User: How does a nanobody grip a surface where greasy and aromatic side chains, which favor burial, lie beside acidic ones, which need water or a polar partner? My target is a DUF4224 domain-containing protein from an unclassified Stenotrophomonas.

Target: MNTPERRKPLDPALLREGLTPEQLKAVETLEYFGWSLRFVRRPLFRDPVPVLYDSTGSKYLVLNADGTLDESQTLKIRP

Starting nanobody: QLQLVESGGGLVQAGGSLRLSCTASGSTTFMGWFRQGPGKEREFVAMIRISSGTTYYADSVKGRFTISRDNAKNTLYLQMNSLKSEDTAVYYCAAIRNSPKTLILVWGKGTRVTVSS

Predicted starting complex, target first:
């Protein structure tokens, strides 16, 4: 019988909870280019920080609250 | 408003080579190529992250296609070698730019590549 590869796949709707409208639009754009929203940092009292990974899972992108890409490299994400 | 102008498409024999160009009218964060073959959905071919020069390729074109750019001319290139009939498609340049309020995705009009056997 076909078994999901993970017993705890991230719910796409839960990942998107609380994202700004600009972040949601950016995620849609990046998903069209093959990136996947896989992780969202949720610091207390701050906007969420979505993290998207390429198809191999080895490289990532970080979105700012305004939906632009973070180019500063000040936020490090561990696998 | 960001504009993308493509060129370089044409008819080529299988095994041959062709180079596509795409000039952007402004700054971009990513530039890349997609293609749409007859009766098929548009599919990713290659892209480059402008800030780092990091390149990404679809498995079907790895080793045969090379994406590059000329920063001074804001021009993206796709060198296509060892062309196969399966590479026949309209090739679209695409770009993503940071804007003050979100990422903007822009498409070129496309350039046709026909690979004859």
């Amino acid at each position: 019988m076909n078994t999901p590869e993970r017993r705890k796949p991230l719910d796409p709707a839960l990942l998107r909870e609380g994202l700004t409208p600009e972040q949601l639009k950016a995620v849609e754009t990046l998903e069209y280019f093959g990136w996947s929203l896989r992780f969202v940092r949720r610091p207390l009292f701050r906007d969420p920080v979505p993290v998207l990974y390429d198809s191999t899972g080895s490289k990532y992108l970080v979105l700012n609250a305004d939906g632009t890409l973070d180019e500063s490299q000040t936020l490090k994400i561990r696998p | 408003q960001l504009q993308l102008v493509e060129s370089g498409g044409g008819l080529v024999q299988a095994g041959g080579s062709l180079r596509l160009s795409c000039t952007a009218s402004g700054s971009t964060t990513f530039m890349g190529w997609f293609r749409q073959g007859p009766g098929k959905e548009r599919e990713f071919v290659a892209m480059i992250r402008i800030s780092s020069g990091t390149t990404y390729y679809a498995d079907s074109v790895k080793g045969r296609f090379t994406i590059s750019r000329d920063n001074a001319k804001n021009t993206l290139y796709l060198q296509m070698n060892s062309l196969k009939s399966e590479d026949t498609a309209v090739y679209y340049c695409a770009a993503i730019r940071n804007s003050p309020k979100t990422l903007i995705l822009v498409w070129g009009k496309g350039t046709r590549v026909t690979v004859s056997s």

Reply: It has to match both shape and polarity. All structures and binding effects here are inferred by computation, not observed. Each step is made on the template, the best design so far, and compared with it. Numbering runs sequentially along each chain, with no antibody scheme.

User: Does changing the binder's A to L at position 94 and I to M at position 96 gain or lose affinity?

Reply: Both sit at the base of the third binding loop, their contacts unknown because the starting design has no reliable placement on the target. Neither gain nor loss is predicted, so the template stays. Placement remains uncertain.

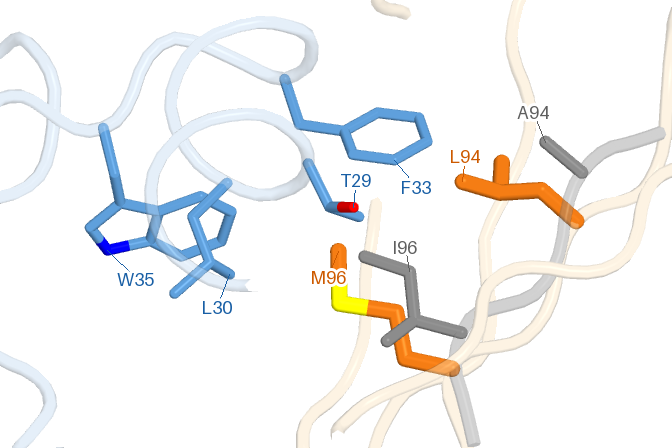
A to L at position 94 and I to M at position 96 near target F33 and W35, with old side chains gray, new ones orange and target residues blue. Only one of the repeated predictions is pictured each time, with dashes for its possible hydrogen bonds; the text goes by what most predictions agree on, which may be fewer bonds.

User: Would K to G at position 101 outcompete the template?

Reply: K101 lies midway along that loop, with no known partner. Plausibly not; they look evenly matched in the predictions. Removing the charge leaves the binding geometry unresolved.

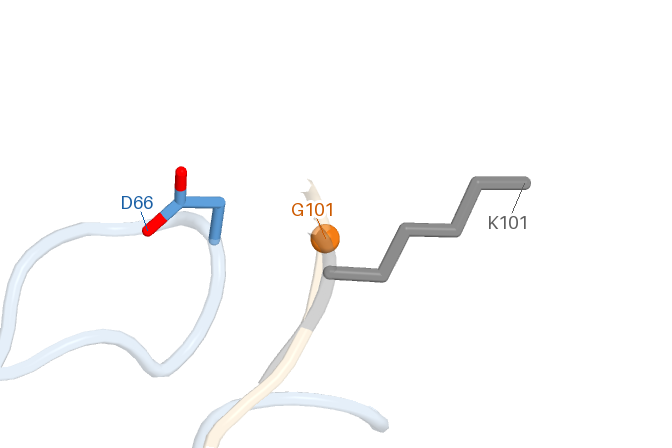
K to G at position 101, with target D66.

User: What is the expected effect of M to Y at position 47 with L to N at position 105?

Reply: M47 precedes the second loop and L105 lies late in the third, neither with assignable contacts. The pair is expected to diminish binding. No trustworthy structure explains why, and neither change can be blamed alone.

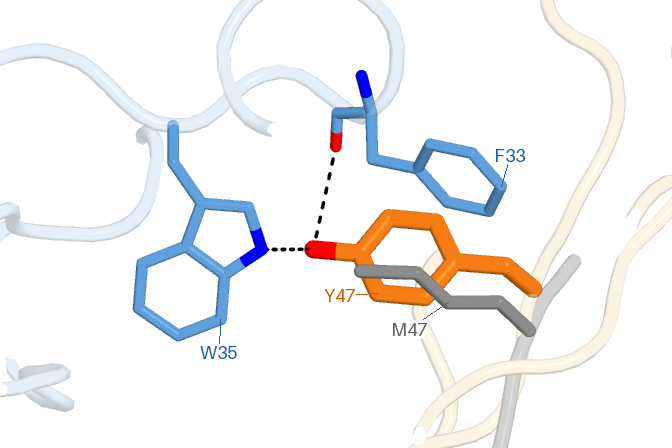
M to Y at position 47, with target F33 and W35.

User: Describe how affinity responds to I to A at position 96 with L to E at position 103.

Reply: Both are greasy third-loop residues with undetermined partners. Predicted affinity falls. Lost nonpolar surface may be responsible, but there are no dependable contacts to support that.

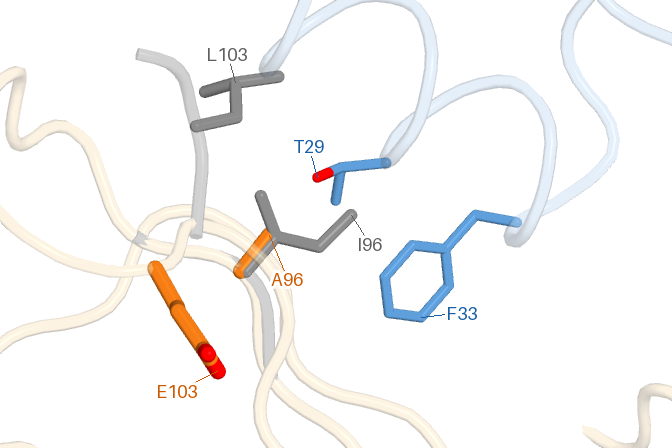
I to A at position 96 and L to E at position 103 near target T29 and F33, with the old binder overlaid on the new pose.

User: Rate T to H at position 102 as positive, negative or null for affinity.

Reply: What T102 touches from the third loop is unclear. Null, most likely, by prediction. Histidine leaves the nanobody without a settled position.

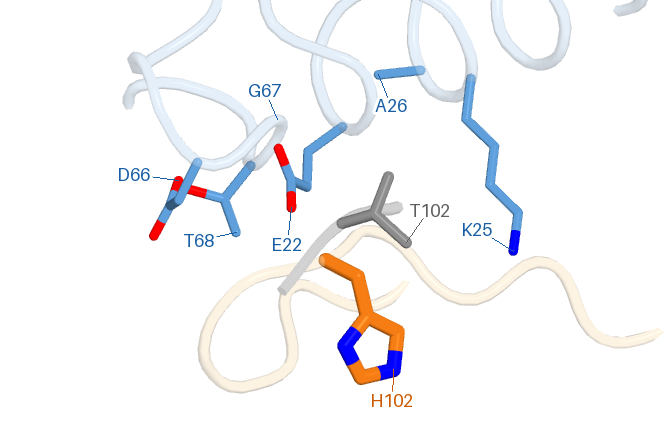
T to H at position 102, with target K25, D66 and T68.

User: Does I to G at position 96 lose or gain affinity?

Reply: I96 still has no defined partner. Neither gain nor loss is computed, though in so uncertain a complex this says little about the side chain's worth.

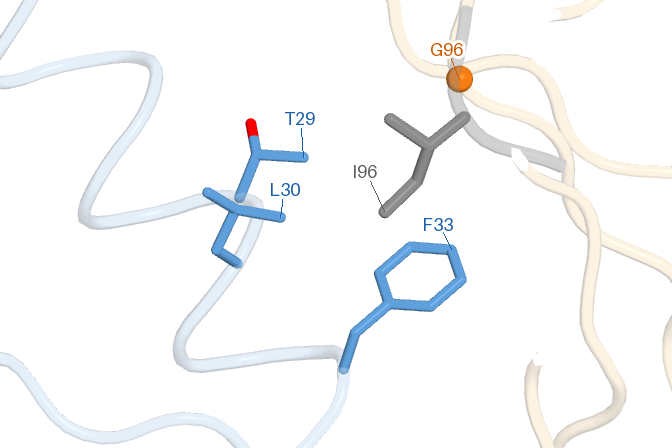
I to G at position 96, with target T29, L30 and F33.

User: Would F to L at position 30 with L to Q at position 103 outcompete the template?

Reply: Binder F30 is in the first loop and L103 in the third, neither with established contacts. No, by the predictions it would plausibly lose. A polar residue at 103 may again be the cost, but neither change is isolated, and the complex is too uncertain to supply a reason.

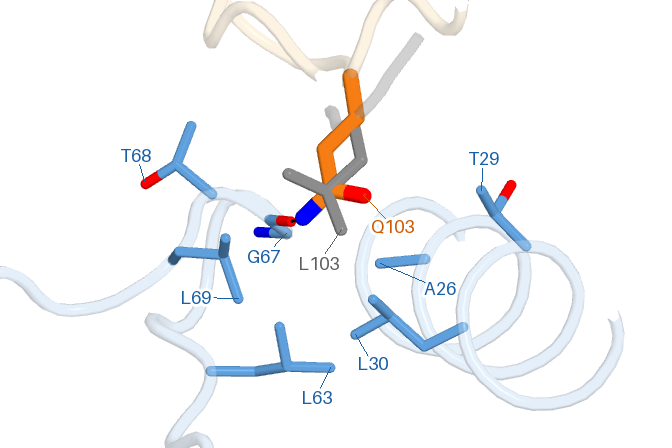
L to Q at position 103, with target A26, L30 and L69.

User: What effect is expected from T to N at position 29 with S to D at position 52?

Reply: These binder residues lie in the first and second loops, their contacts unresolved. The pair is expected to enhance binding, and this becomes the template. The complex now has a credible geometry: binder N29 rests against target L69 and hydrogen-bonds to E71, while binder D52 grazes target K59. An amide donating to a carboxylate may help anchor it, but the two changes are not tested separately.

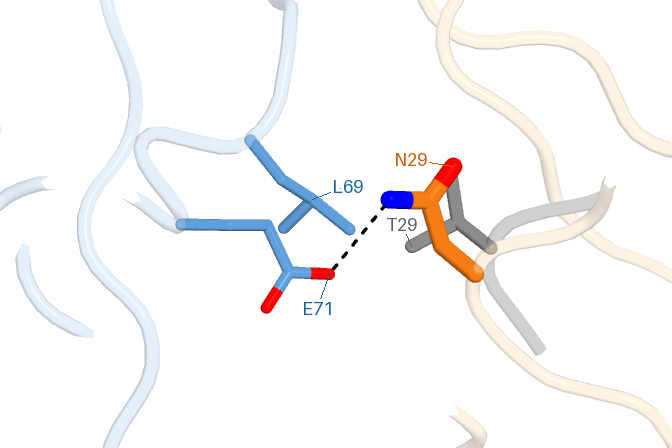
T to N at position 29, with target L69 and E71.

User: Describe the effect of L to Y at position 103.

Reply: L103 nestles among target A26, L30 and L69. Predicted affinity falls greatly, and the nanobody no longer docks convincingly. The nonpolar hollow probably cannot take a large, hydroxyl-tipped ring.

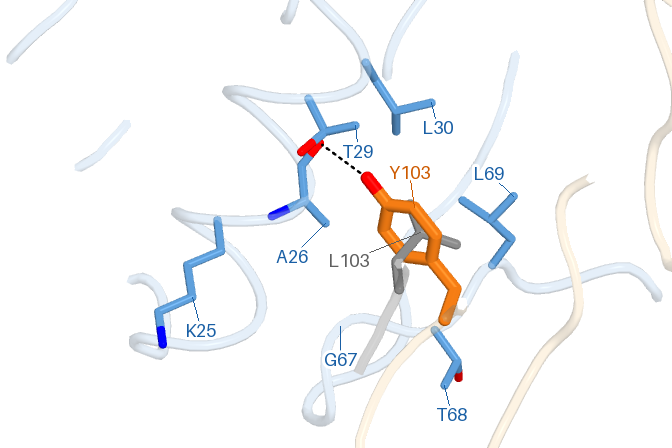
L to Y at position 103, with target A26, L30 and L69.

User: Is T to K at position 102 with L to N at position 105 positive, negative or null?

Reply: T102 skims target K25, D66 and T68, while L105 lies against T29 and F33 on the target's helix. Negative, most likely, for predicted affinity, and the placement becomes unreliable. Putting an amide against that aromatic ring is a plausible cost, though the lysine may contribute.

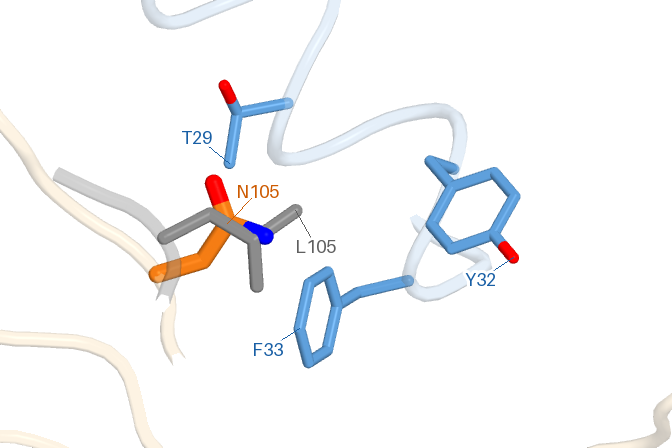
L to N at position 105, with target T29, Y32 and F33.

User: Does Y to N at position 56 gain or lose affinity?

Reply: Y56, just past the second loop, leans on target D54 and hydrogen-bonds to it. The variant is predicted to gain affinity, and is the new template. N56 hydrogen-bonds to target S55 and the backbone of G34, while binder T54 now meets target W35, D54 and K59. The smaller residue seems to let this stretch settle closer.

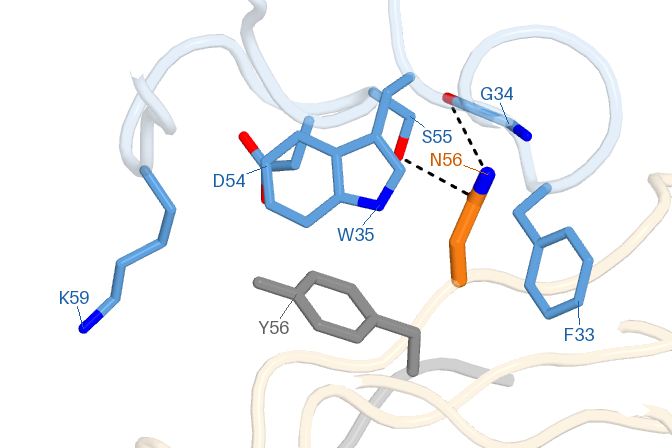
Y to N at position 56, with target G34, D54 and S55.

User: Would F to Y at position 30 outcompete the template?

Reply: F30, in the first loop, contacts target L30, F33, W35, L61 and L69. No, as modelled it would plausibly lose. Tyrosine keeps these partners except L30, and binder R49 loses its salt bridge to target E71, despite added contacts from binder F44 and N56. The hydroxyl may crowd this greasy patch or be costly to bury.

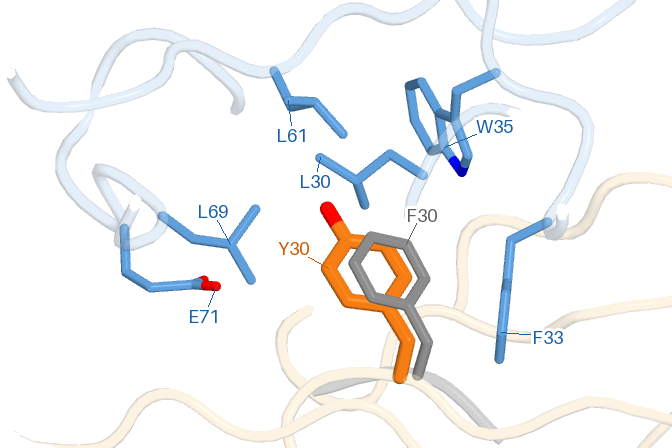
F to Y at position 30, with target L30, F33, W35 and E71.

User: What should I expect from T to I at position 102?

Reply: T102 only brushes target D66 and T68. No effect on binding is expected, so threonine stays. Isoleucine is equally peripheral. Binder R49 loses its salt bridge here too, so that loss alone probably does not explain the previous step.

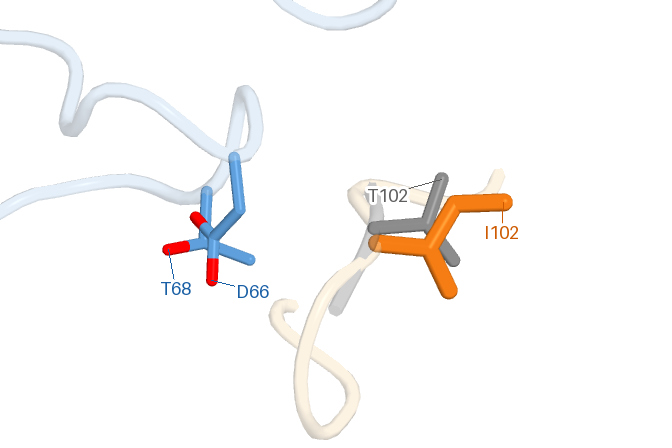
T to I at position 102, with target D66 and T68.

User: How does affinity respond to M to Y at position 47 alone?

Reply: M47 sits against target F33 and W35. Predicted affinity holds steady, and methionine stays. Tyrosine keeps both partners and adds a hydrogen bond to W35, but binder F44, R49 and T54 lose contact with those rings. Gains and losses may cancel.

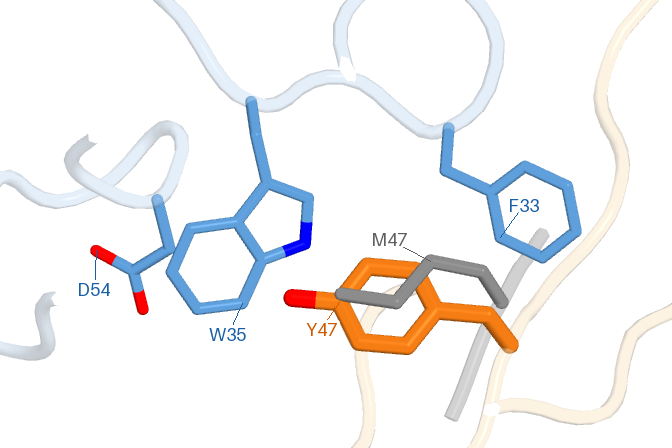
M to Y at position 47, with target F33, W35 and D54.

User: Rate F to I at position 30 for affinity.

Reply: F30 reaches across target L30, F33, W35, L61 and L69. Positive, most likely, by prediction, making this the template. Of those, I30 touches only F33, but binder R49 now reaches target L61, and binder N56 hydrogen-bonds to the backbone of target S55. A smaller nonpolar residue may let its neighbors seat better, which also fits tyrosine's poorer showing. Leucine's earlier loss here may reflect the accompanying change at 103.

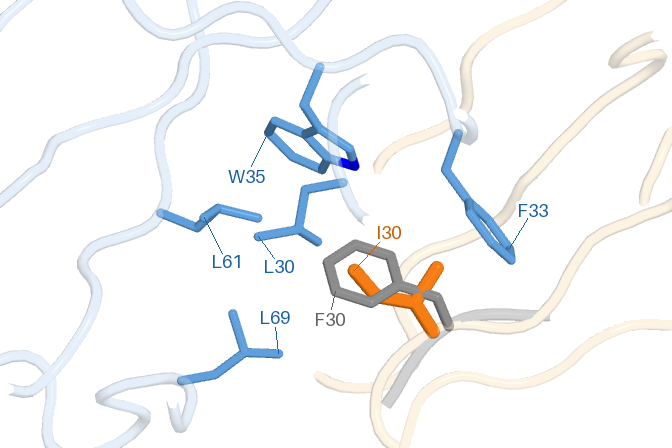
F to I at position 30, with target F33, W35 and L61.

User: Does A to V at position 95 lose or gain affinity?

Reply: A95, at the third loop's base, makes no lasting contact with the target. Neither gain nor loss is predicted, and alanine stays. Valine does not engage the target either, which probably explains it.

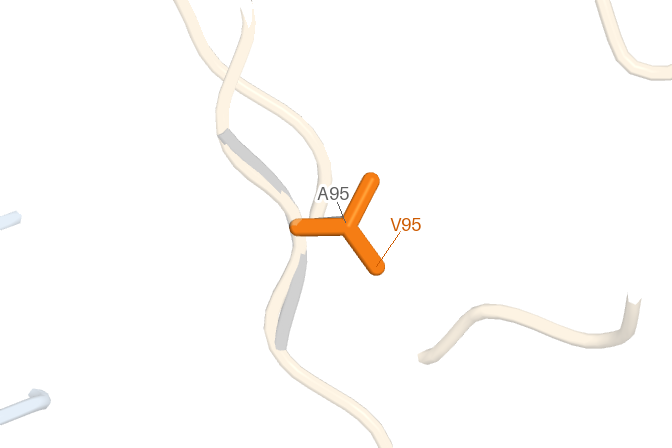
A to V at position 95, with no target residue near enough to draw.

User: Would K to G at position 101 outcompete the present template?

Reply: K101 makes glancing contact with target D66 and T68. Plausibly not; they are modelled as evenly matched, so lysine stays. Glycine skims those residues and E22, while binder M47 parts from target F33 and binder N56 loses its bond to target G34. The charge appears to contribute little.

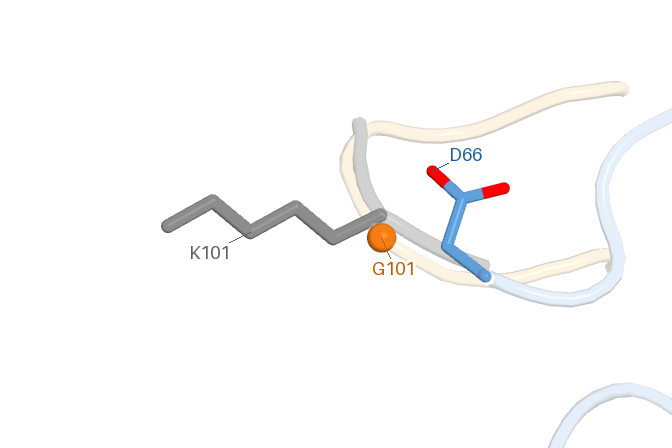
K to G at position 101, with target D66.

User: What is the expected effect of N to F at position 98 with K to R at position 101?

Reply: N98 lies along target T68 and L69, hydrogen-bonding to the latter's backbone, and K101 grazes target D66 and T68. The pair is expected to diminish binding. F98 meets target L30, L63 and L69 without that bond, and R101 brushes target E22 and D66. Other contacts shift, with binder L103 leaving target L69. The ring is the likelier cause, since position 101 tolerates glycine, but it is not tested alone.

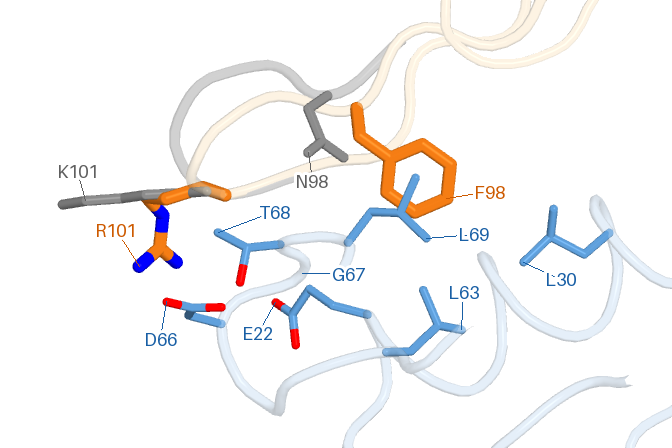
N to F at position 98 and K to R at position 101, with target L30, L63, D66 and L69.

User: Which design ranks highest overall?

Reply: The one carrying T to N at position 29, F to I at position 30, S to D at position 52 and Y to N at position 56. It is predicted to bind far better than the start, with a confidently modelled interface.

Sequence: QLQLVESGGGLVQAGGSLRLSCTASGSTNIMGWFRQGPGKEREFVAMIRISDGTTNYADSVKGRFTISRDNAKNTLYLQMNSLKSEDTAVYYCAAIRNSPKTLILVWGKGTRVTVSS

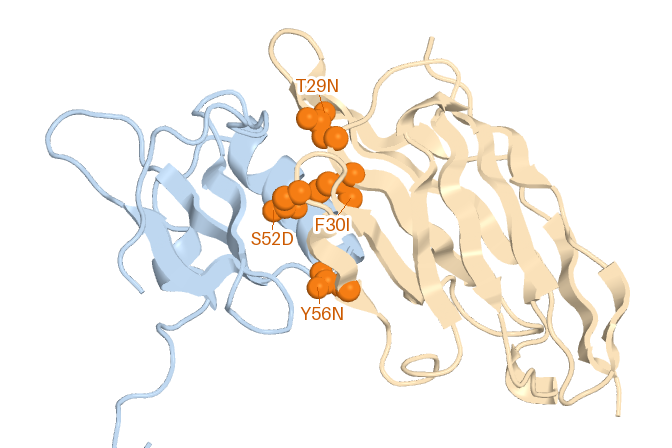
The whole complex, with the target pale blue, the binder pale orange and side chains that differ from the start as orange spheres.

User: What does this target want from a binder?

Reply: The predictions favor nonpolar cover for the target's helix and neighboring W35. Binder I30, F34, F44, M47, A94, I96 and L105 surround target F33, binder F34 and W107 meet target Y32, and binder L103 fits among target A26, L30 and L69.

Around that core, they favor polar partners. Binder N29, S51 and positively charged R49 engage target E71, while the short amides of binder N56 and N98 bond to the backbone of target loops. Binder positions 95, 101 and 102 seem to matter little.

They disfavor tyrosine at 103 most strongly, and prefer isoleucine to either ring tried at 30 and asparagine to tyrosine at 56. Polar residues at 103 or 105 and phenylalanine at 98 also look unfavorable, though only paired changes support that. Here a compact side chain that lets its neighbors reach the target can be favored over a larger one that touches more itself.